# A minibinder at the arginine and hydrophobic patch of a flavoprotein

An arginine stood out at the binding site, its long, positively charged side chain projecting from a helix near a leucine and a phenylalanine. It belonged to the target, a flavoprotein domain-containing protein from Streptomycetaceae.

Target sequence: MSERPVVHLVGCGSRPTGDLPAFAAELRDAGWVPYVVPTPVGGLFLDVGRAEAASGQGVHGAFDPDDPVGLPQADAVVVAPATYNTVVKLAAGIADTLALSVTADAIGGGAPVVVVPWTNSRLAGHPVFAPAVETLRAWGVRVVAADQAGPFPWAAVREALEEARGALVSGSPRP

Starting minibinder, 80 residues: GEEEEREFSLRFLRNALEVLKSGKGFLEFVEGIENDVLEDIFDDPEAVEAVEALRANLDDAEAKARLRAAMEAKYEKLQQ

Predicted starting complex, target first:
């Protein structure tokens, strides 16, 4: 393995997205090539300048037919935080934003995907939510449990990515 | 800390006001923003009520004006 693995860091429309610049810096120091890819609402929470400085890459949040997305193929995708809307849309196969599209592409291509659902207890209690989470798990997505009353589980996300990196280095068998 | 919270709110409000001015991403904002986020940022329920009205009718100019006014008022307050 001579190339550094690419990770897409999808930040959705809740406060922990504001931590993505620091997380990207940590992953970059750990040998990843991070790209921050906010959802449209996630972008409201993001300090774009800090994210660009920390990741070393431009922040990509939208499709632009006049300037096609220059994102390299992800070796892993993190969706952290994932709002109720993001979890449900992803489980329904909706890919109508860049953030959802890169995540759906990674799932379909068998790349490691880590999702941290981060929503209030009322939305988490909606009848469609638990089945949506189970659908993601059935597709092989690593769903990291989190409680909004506690700290956001960045350490668990980093651990999940390091496990995924170990699998990439070992060259997991393919047909 | 309190200064980090203030800087977060100012950044959010600046970005959200640009959405209202340009219209770019307006639907995504109205449909996607969680009420808890609005409740954390604003001192009273005006912004939440305006967003709920916009969810019912995206073309509600009065609700959009109320939302913009709430954002501008909070932005000005935080800069003092």
């Amino acid at each position: 393995m001579s190339e550094r693995p690419v990770v897409h860091l999808v930040g959705c429309g809740s406060r922990p997205t504001g931590d993505l610049p620091a997380f990207a810096a940590e992953l970059r120091d750990a040998g990843w090539v991070p790209y921050v890819v906010p959802t449209p609402v996630g972008g409201l929470f993001l300090d774009v300048g800090r994210a660009e400085a920390a990741s070393g890459q431009g922040v990509h949040g939208a499709f632009d037919p006049d300037d096609p997305v220059g994102l390299p193929q992800a070796d892993a995708v993190v969706v952290a935080p994932a709002t109720y809307n993001t979890v449900v849309k992803l489980a329904a196969g909706i890919a109508d934003t860049l953030a959802l599209s890169v995540t759906a592409d990674a799932i379909g291509g068998g790349a490691p995907v880590v999702v941290v659902p981060w929503t209030n207890s009322r939305l988490a209690g909606h009848p469609v939510f638990a089945p949506a989470v189970e659908t993601l798990r059935a597709w092989g997505v690593r769903v990291v449990a989190a409680d909004q009353a506690g700290p956001f589980p960045w350490a668990a996300v980093r651990e999940a990515l390091e496990e995924a990196r170990g699998a990439l280095v070992s060259g997991s068998p393919r047909p | 800390g309190e200064e980090e919270e203030r800087e977060f709110s100012l950044r959010f409000l600046r970005n959200a006001l640009e959405v209202l001015k340009s219209g770019k991403g307006f639907l995504e904002f109205v449909e996607g923003i969680e009420n808890d986020v609005l409740e954390d940022i604003f001192d009273d329920p005006e912004a939440v009520e305006a967003v709920e009205a916009l969810r019912a009718n995206l073309d509600d100019a009065e609700a959009k004006a109320r939302l913009r006014a709430a954002m501008e008022a909070k932005y000005e307050k935080l800069q003092q």

Every structure and outcome here was computed, with a model's prediction and not an experiment deciding each ranking.

In the starting design, the binder's Glu5 formed a salt bridge with target Arg15, while its Phe8, Phe12, Phe29, Ile33 and Val37 gathered around target Leu44 and Phe45. Each mutant was compared with the reference, meaning the best design so far. All replacements were in the binder.

## Helix 1 and the region around the loop

The first mutant combined F8W with G32L and ranked far lower than the starting design. In helix 1, binder Phe8 had rested against target Arg15 and Phe45, and in helix 2, Gly32 had just grazed target Val41. The model could not place the mutant reliably. Either larger side chain may have crowded the interface, but their effects could not be separated.

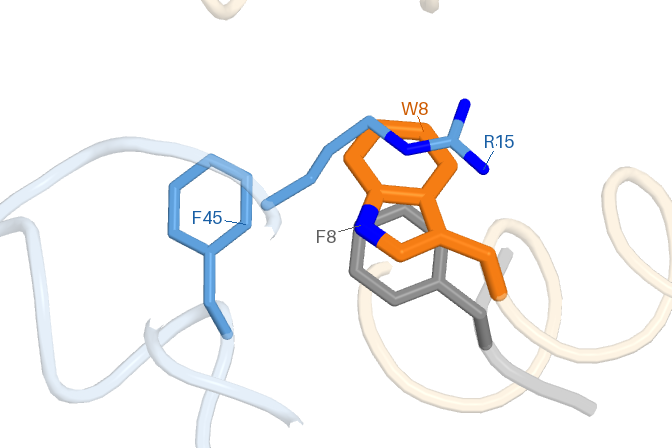
F8W beside target Arg15 and Phe45, with the old side chain in gray, the new one in orange and target residues in blue. Only one of the repeated predictions is pictured each time, with dashes for its possible hydrogen bonds; only those that persist from model to model count as bonds in the text.

Pairing I33V in the loop with D36L in helix 3 made binding less likely, by the model. Binder Ile33 had leaned on target Phe45, whereas the shorter valine only brushed target Val41. Binder Asp36 had hydrogen-bonded to target Asn120, which a leucine side chain cannot do. Either loss could have contributed.

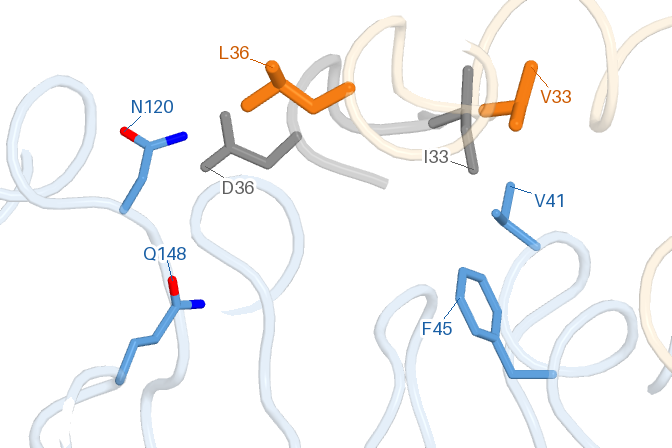
I33V and D36L with target Val41, Phe45, Asn120 and Gln148.

With E5L and E31F together, the design ranked far lower. Binder Glu5 had paired with target Arg15, while Glu31 in helix 2 had no consistent partner. The mutant gave no dependable binding geometry. It had traded acidic side chains for hydrophobic ones and given up the salt bridge, but neither replacement could be blamed alone.

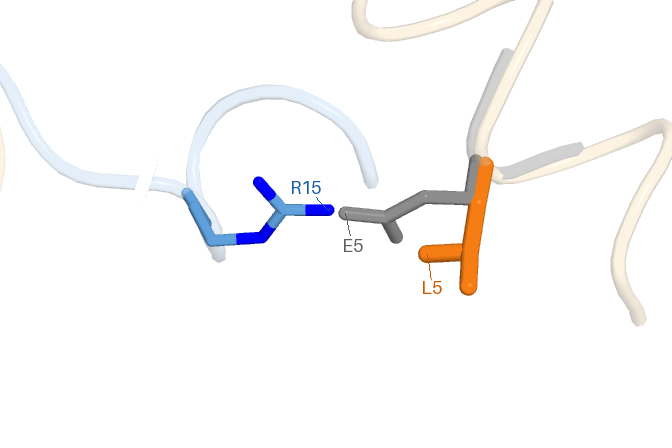
E5L laid onto the earlier design's pose, next to target Arg15.

F8M with E34R left the ranking about the same. Binder Met8 kept contact with target Arg15 and exchanged Phe45 for Gly18. In the loop, Glu34 had hydrogen-bonded to target Thr119 and lain against Leu123, whereas arginine only skimmed target Gly13, Thr83 and Leu123. The binder also lost the Glu5 salt bridge and the contact of Ile33 with target Phe45, but its Val19 and Lys24 reached target Phe63 and Asp64, respectively. Gains and losses may have cancelled, and neither replacement was kept.

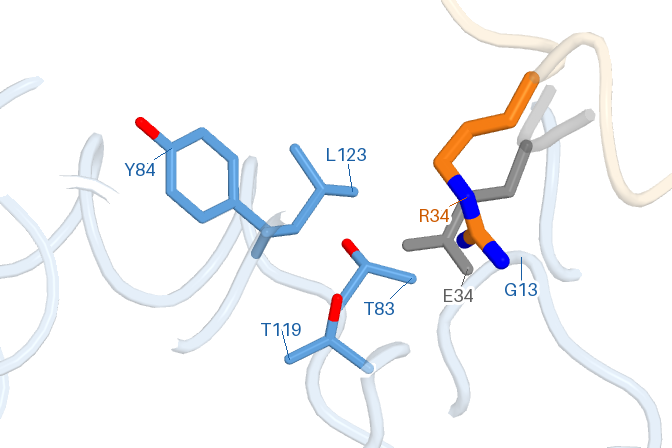
E34R among target Gly13, Thr83, Tyr84, Thr119 and Leu123.

## Helix 2 and target Pro40, Val41 and Leu44

On its own, G32S ranked lower. Serine pressed against target Val41, which the binder's glycine had only grazed. The closer contact brought no benefit, suggesting that this part of helix 2 left little room for a side chain. That would also fit the earlier mutant containing Leu32.

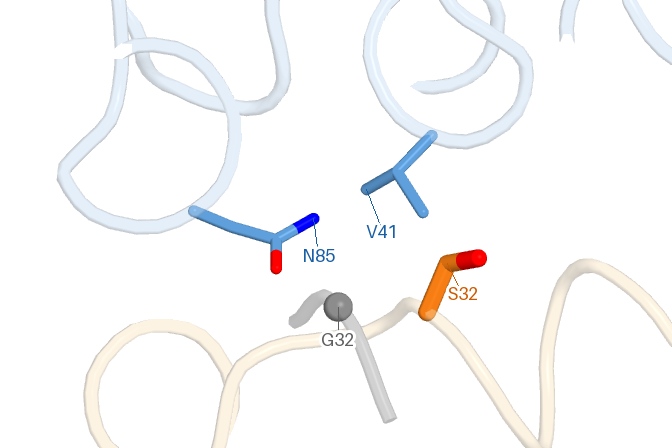
G32S near target Val41 and Asn85.

The F29W mutant was about as likely to bind as the reference, by the model. Tryptophan lay on target Leu44 just as phenylalanine had. Binder Asn15 and Val19 gained contact with target Phe63, and Ile33 with target Val41, to no evident advantage. The smaller ring seemed sufficient, and the starting design remained the reference.

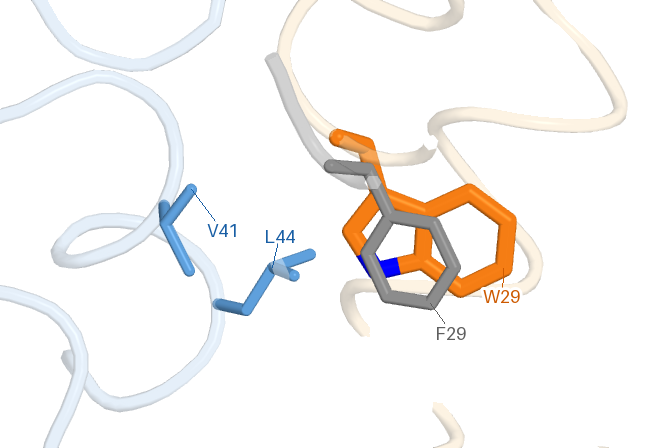
F29W beside target Val41 and Leu44.

Next came E28P, which ranked higher and became the reference. Both glutamate and proline sat against target Pro40, and binder Val19 now met target Phe63. A proline ring offers a compact nonpolar surface and restricts the backbone, which may have helped in this design, though the contacts did not establish a cause.

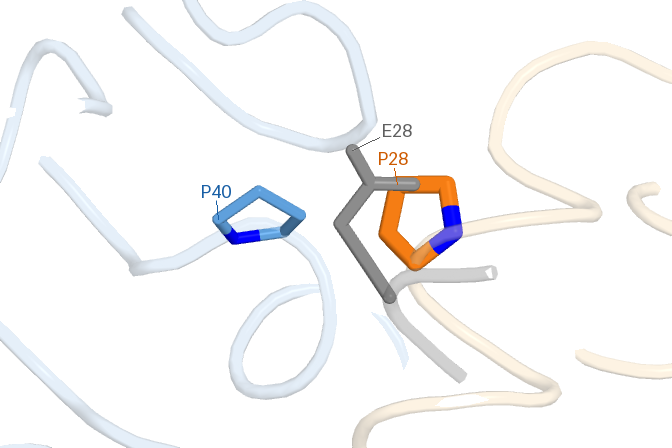
E28P next to target Pro40.

## Helix 1 from target Leu44 to Arg15

A16V lowered the ranking relative to the new reference. Binder Ala16 had made only light contact with target Leu44, and valine met it more fully. Meanwhile, binder Arg11 gained a salt bridge with target Asp47 but lost its hydrogen bond to the backbone of target Phe45. Valine is branched near the backbone and suits helices less well than alanine, so it may have disturbed a close fit.

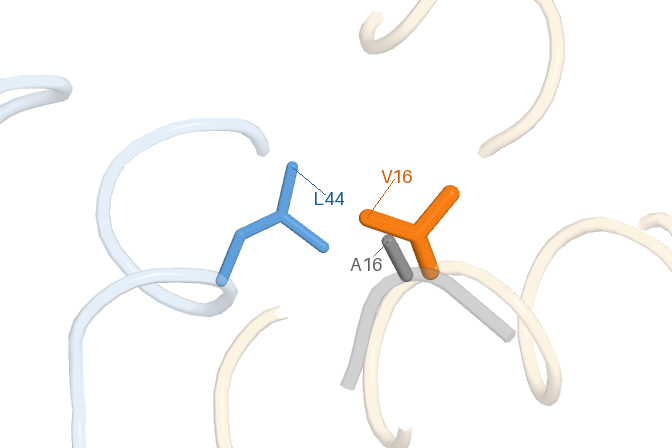
A16V beside target Leu44.

The model also judged R11Y less likely to bind. Binder Arg11 had hydrogen-bonded to the target's Phe45 backbone and touched Asp47, while lying near the like charge of target Arg50. Tyrosine kept that bond, removed the charge and spread over target Phe45, Leu46 and Asp47. These contacts did not explain the drop.

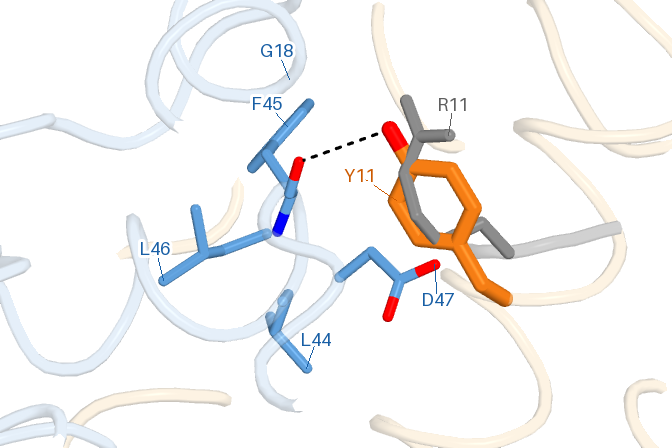
R11Y with target Gly18, Leu44, Phe45, Leu46 and Asp47.

S9D ranked higher and was carried forward with Pro28. Binder Ser9 had no lasting contact, whereas aspartate formed a salt bridge with target Arg15. Binder Glu5 now also lay along that arginine, and Phe8 moved from target Phe45 toward Gly18 and Asp19. Binder Arg11 and Asn15 lost hydrogen bonds to the target backbone at Phe45 and Gly43, respectively. The new charge pair plausibly outweighed those losses.

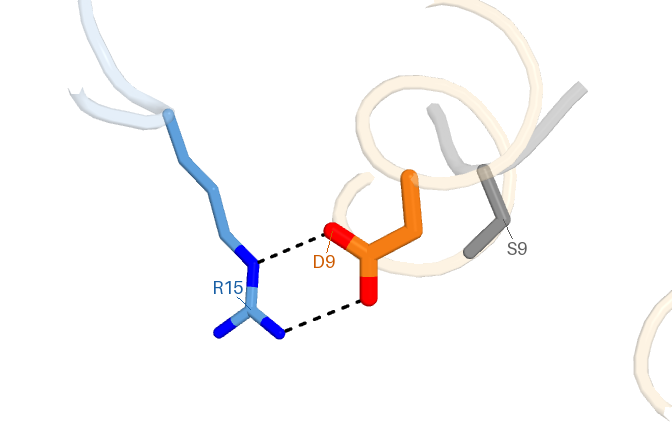
S9D next to target Arg15.

A mutant carrying F8H and D36A was more likely to bind, by the model, and both replacements entered the reference. Binder His8 kept the contacts with target Arg15 and Gly18 and hydrogen-bonded to target Asp19, which phenylalanine had merely touched. A polar ring seemed a good match for that carboxylate. In helix 3, Asp36 had been resting on target Leu123, while alanine only brushed Leu123 and Asn120. Credit could not be assigned to either replacement alone.

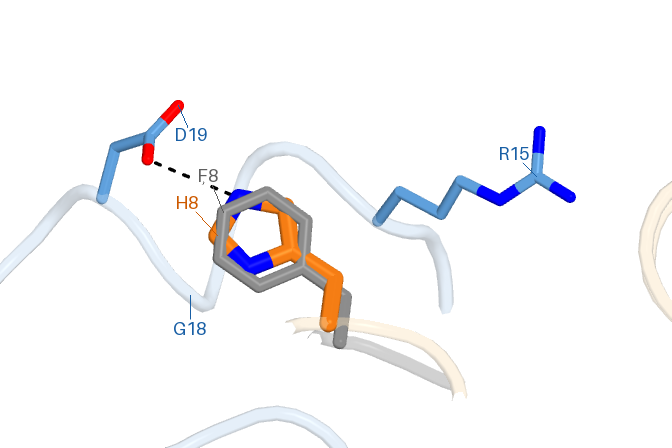
F8H with target Arg15, Gly18 and Asp19.

## Helix 3, the loop and the surrounding contacts

D40E made no appreciable difference to the ranking and was not kept. Either residue at this helix 3 position formed a backbone hydrogen bond with target Arg15, an interaction that need not depend on side-chain length. The longer glutamate also hydrogen-bonded to target Gln148, perhaps gaining little over the bonds both could make with water.

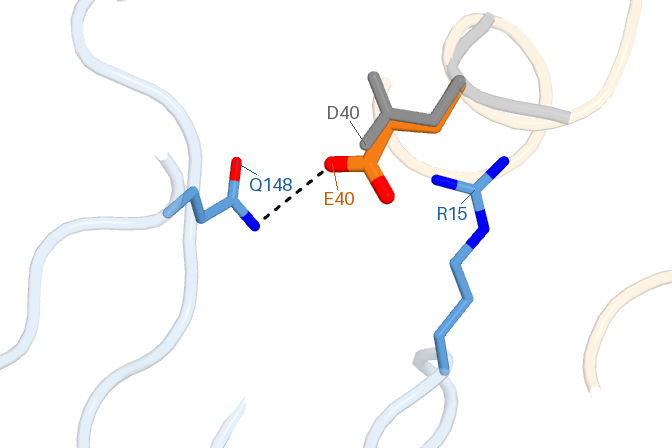
D40E near target Arg15 and Gln148.

Made alone, I33V ranked level with the reference. Binder Ile33 now lay against target Val41, and valine did the same, while binder Pro28 gained contact with target Pro40. This cast some suspicion on D36L in the earlier pair, although the surrounding design had since changed. Isoleucine stayed.

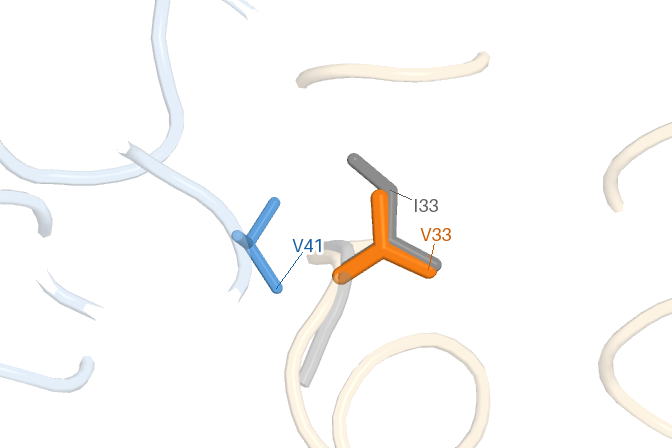
I33V beside target Val41.

After E5M, the modelled likelihood of binding was essentially unchanged. Methionine lay along target Arg15 as binder Glu5 had, but without the salt bridge. With binder Asp9 available to pair with the arginine, the charge at position 5 was apparently dispensable. The reference kept Glu5.

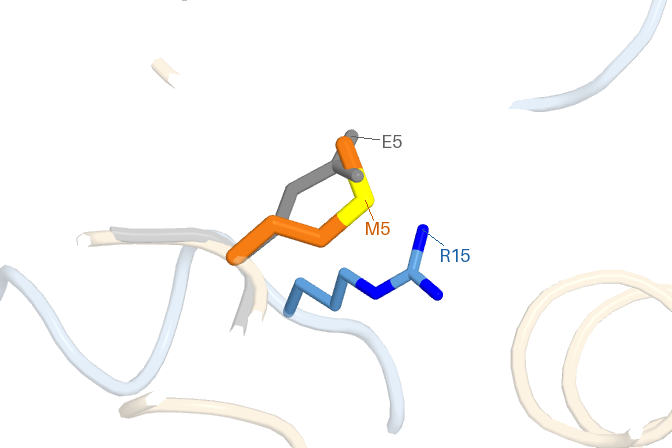
E5M next to target Arg15.

The loop replacement E34S ranked far lower. In the reference, binder Glu34 nestled against target Thr83 and Asn85, hydrogen-bonding to the backbone of Tyr84 and Asn85 and to the Asn85 side chain. Serine held no steady contact, probably because it was too short, and a gained contact between binder Pro28 and target Pro40 did not compensate. Arginine had been tolerated here earlier, but alongside F8M and in a design where Glu34 had not formed this network.

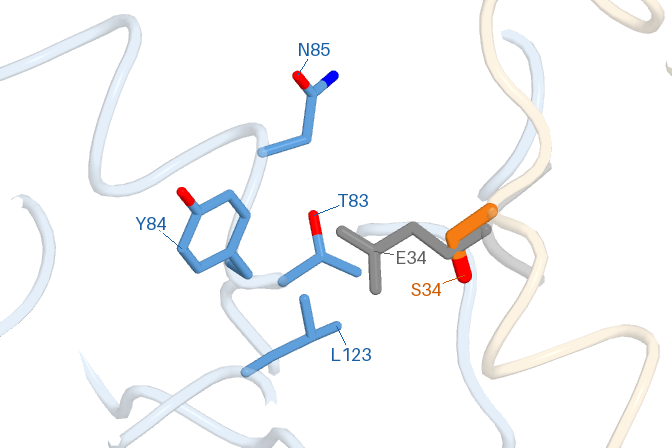
E34S with target Thr83, Tyr84, Asn85 and Leu123.

P28E, which restored the original helix 2 residue, ranked about the same. Proline had been only lightly touching target Pro40 and Val41, and glutamate settled against Pro40. The earlier advantage of proline therefore seemed to depend on the rest of the design. Pro28 was retained.

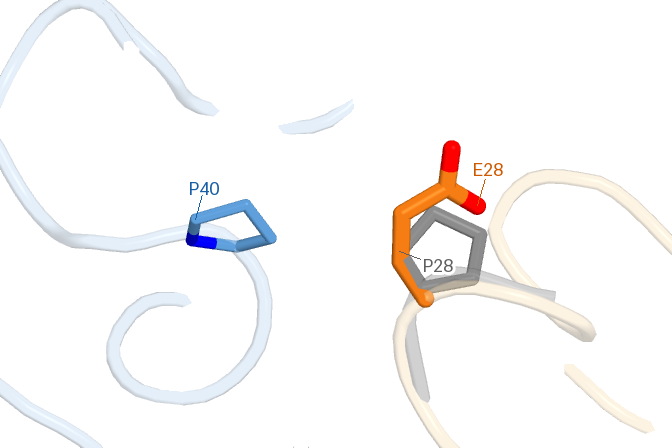
P28E beside target Pro40 on the interface.

With R11Q in helix 1, the ranking held steady and the reference stood. Glutamine kept the arginine's contacts with target Leu46 and Asp47 without placing a positive charge near target Arg50. Binder Asn15 gained hydrogen bonds to the target backbone at Gly43 and Leu46, and binder Ile33 regained target Phe45. Given the tyrosine result, a flexible polar side chain may have mattered more here than charge.

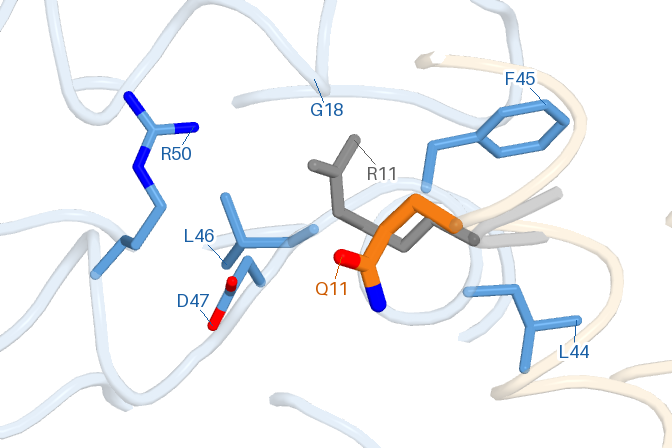
R11Q with target Leu44, Phe45, Leu46, Asp47 and Arg50.

## The whole interface

The best design carried F8H, S9D, E28P and D36A. It ranked far higher than the start, and its interface was predicted with confidence.

Final sequence: GEEEEREHDLRFLRNALEVLKSGKGFLPFVEGIENAVLEDIFDDPEAVEAVEALRANLDDAEAKARLRAAMEAKYEKLQQ

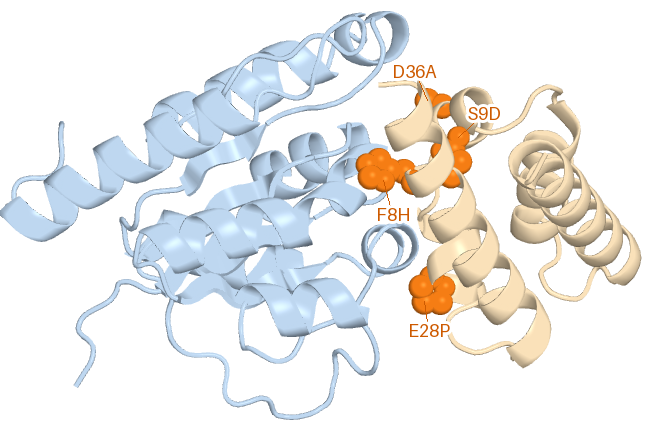
The final complex, with the target in pale blue, the binder in pale orange and side chains that differ from the start as orange spheres.

The predictions favored a hydrophobic center flanked by specific polar contacts. Binder Phe12, Phe29, Ile33, Val37 and Ile41 covered the patch formed by target Val41, Leu44 and Phe45, and binder Asn15 hydrogen-bonded to the Leu44 backbone, although of these binder positions only 29 and 33 were varied. The clearest preferences were for aspartate at binder position 9, facing target Arg15, and glutamate at position 34, reaching target Tyr84 and Asn85. Histidine at position 8, near target Asp19, was favored together with alanine at 36, while proline at 28 helped in only one setting.

Binder positions 5, 11, 29, 33 and 40 each tolerated a replacement that preserved their main packing or backbone contact. The predictions argued against enlarging binder Ala16 or Gly32, placing tyrosine at 11, or shortening Glu34 to serine. Extra bulk against the hydrophobic patch brought no predicted gain, whereas an added acidic partner for the target's Arg15 did.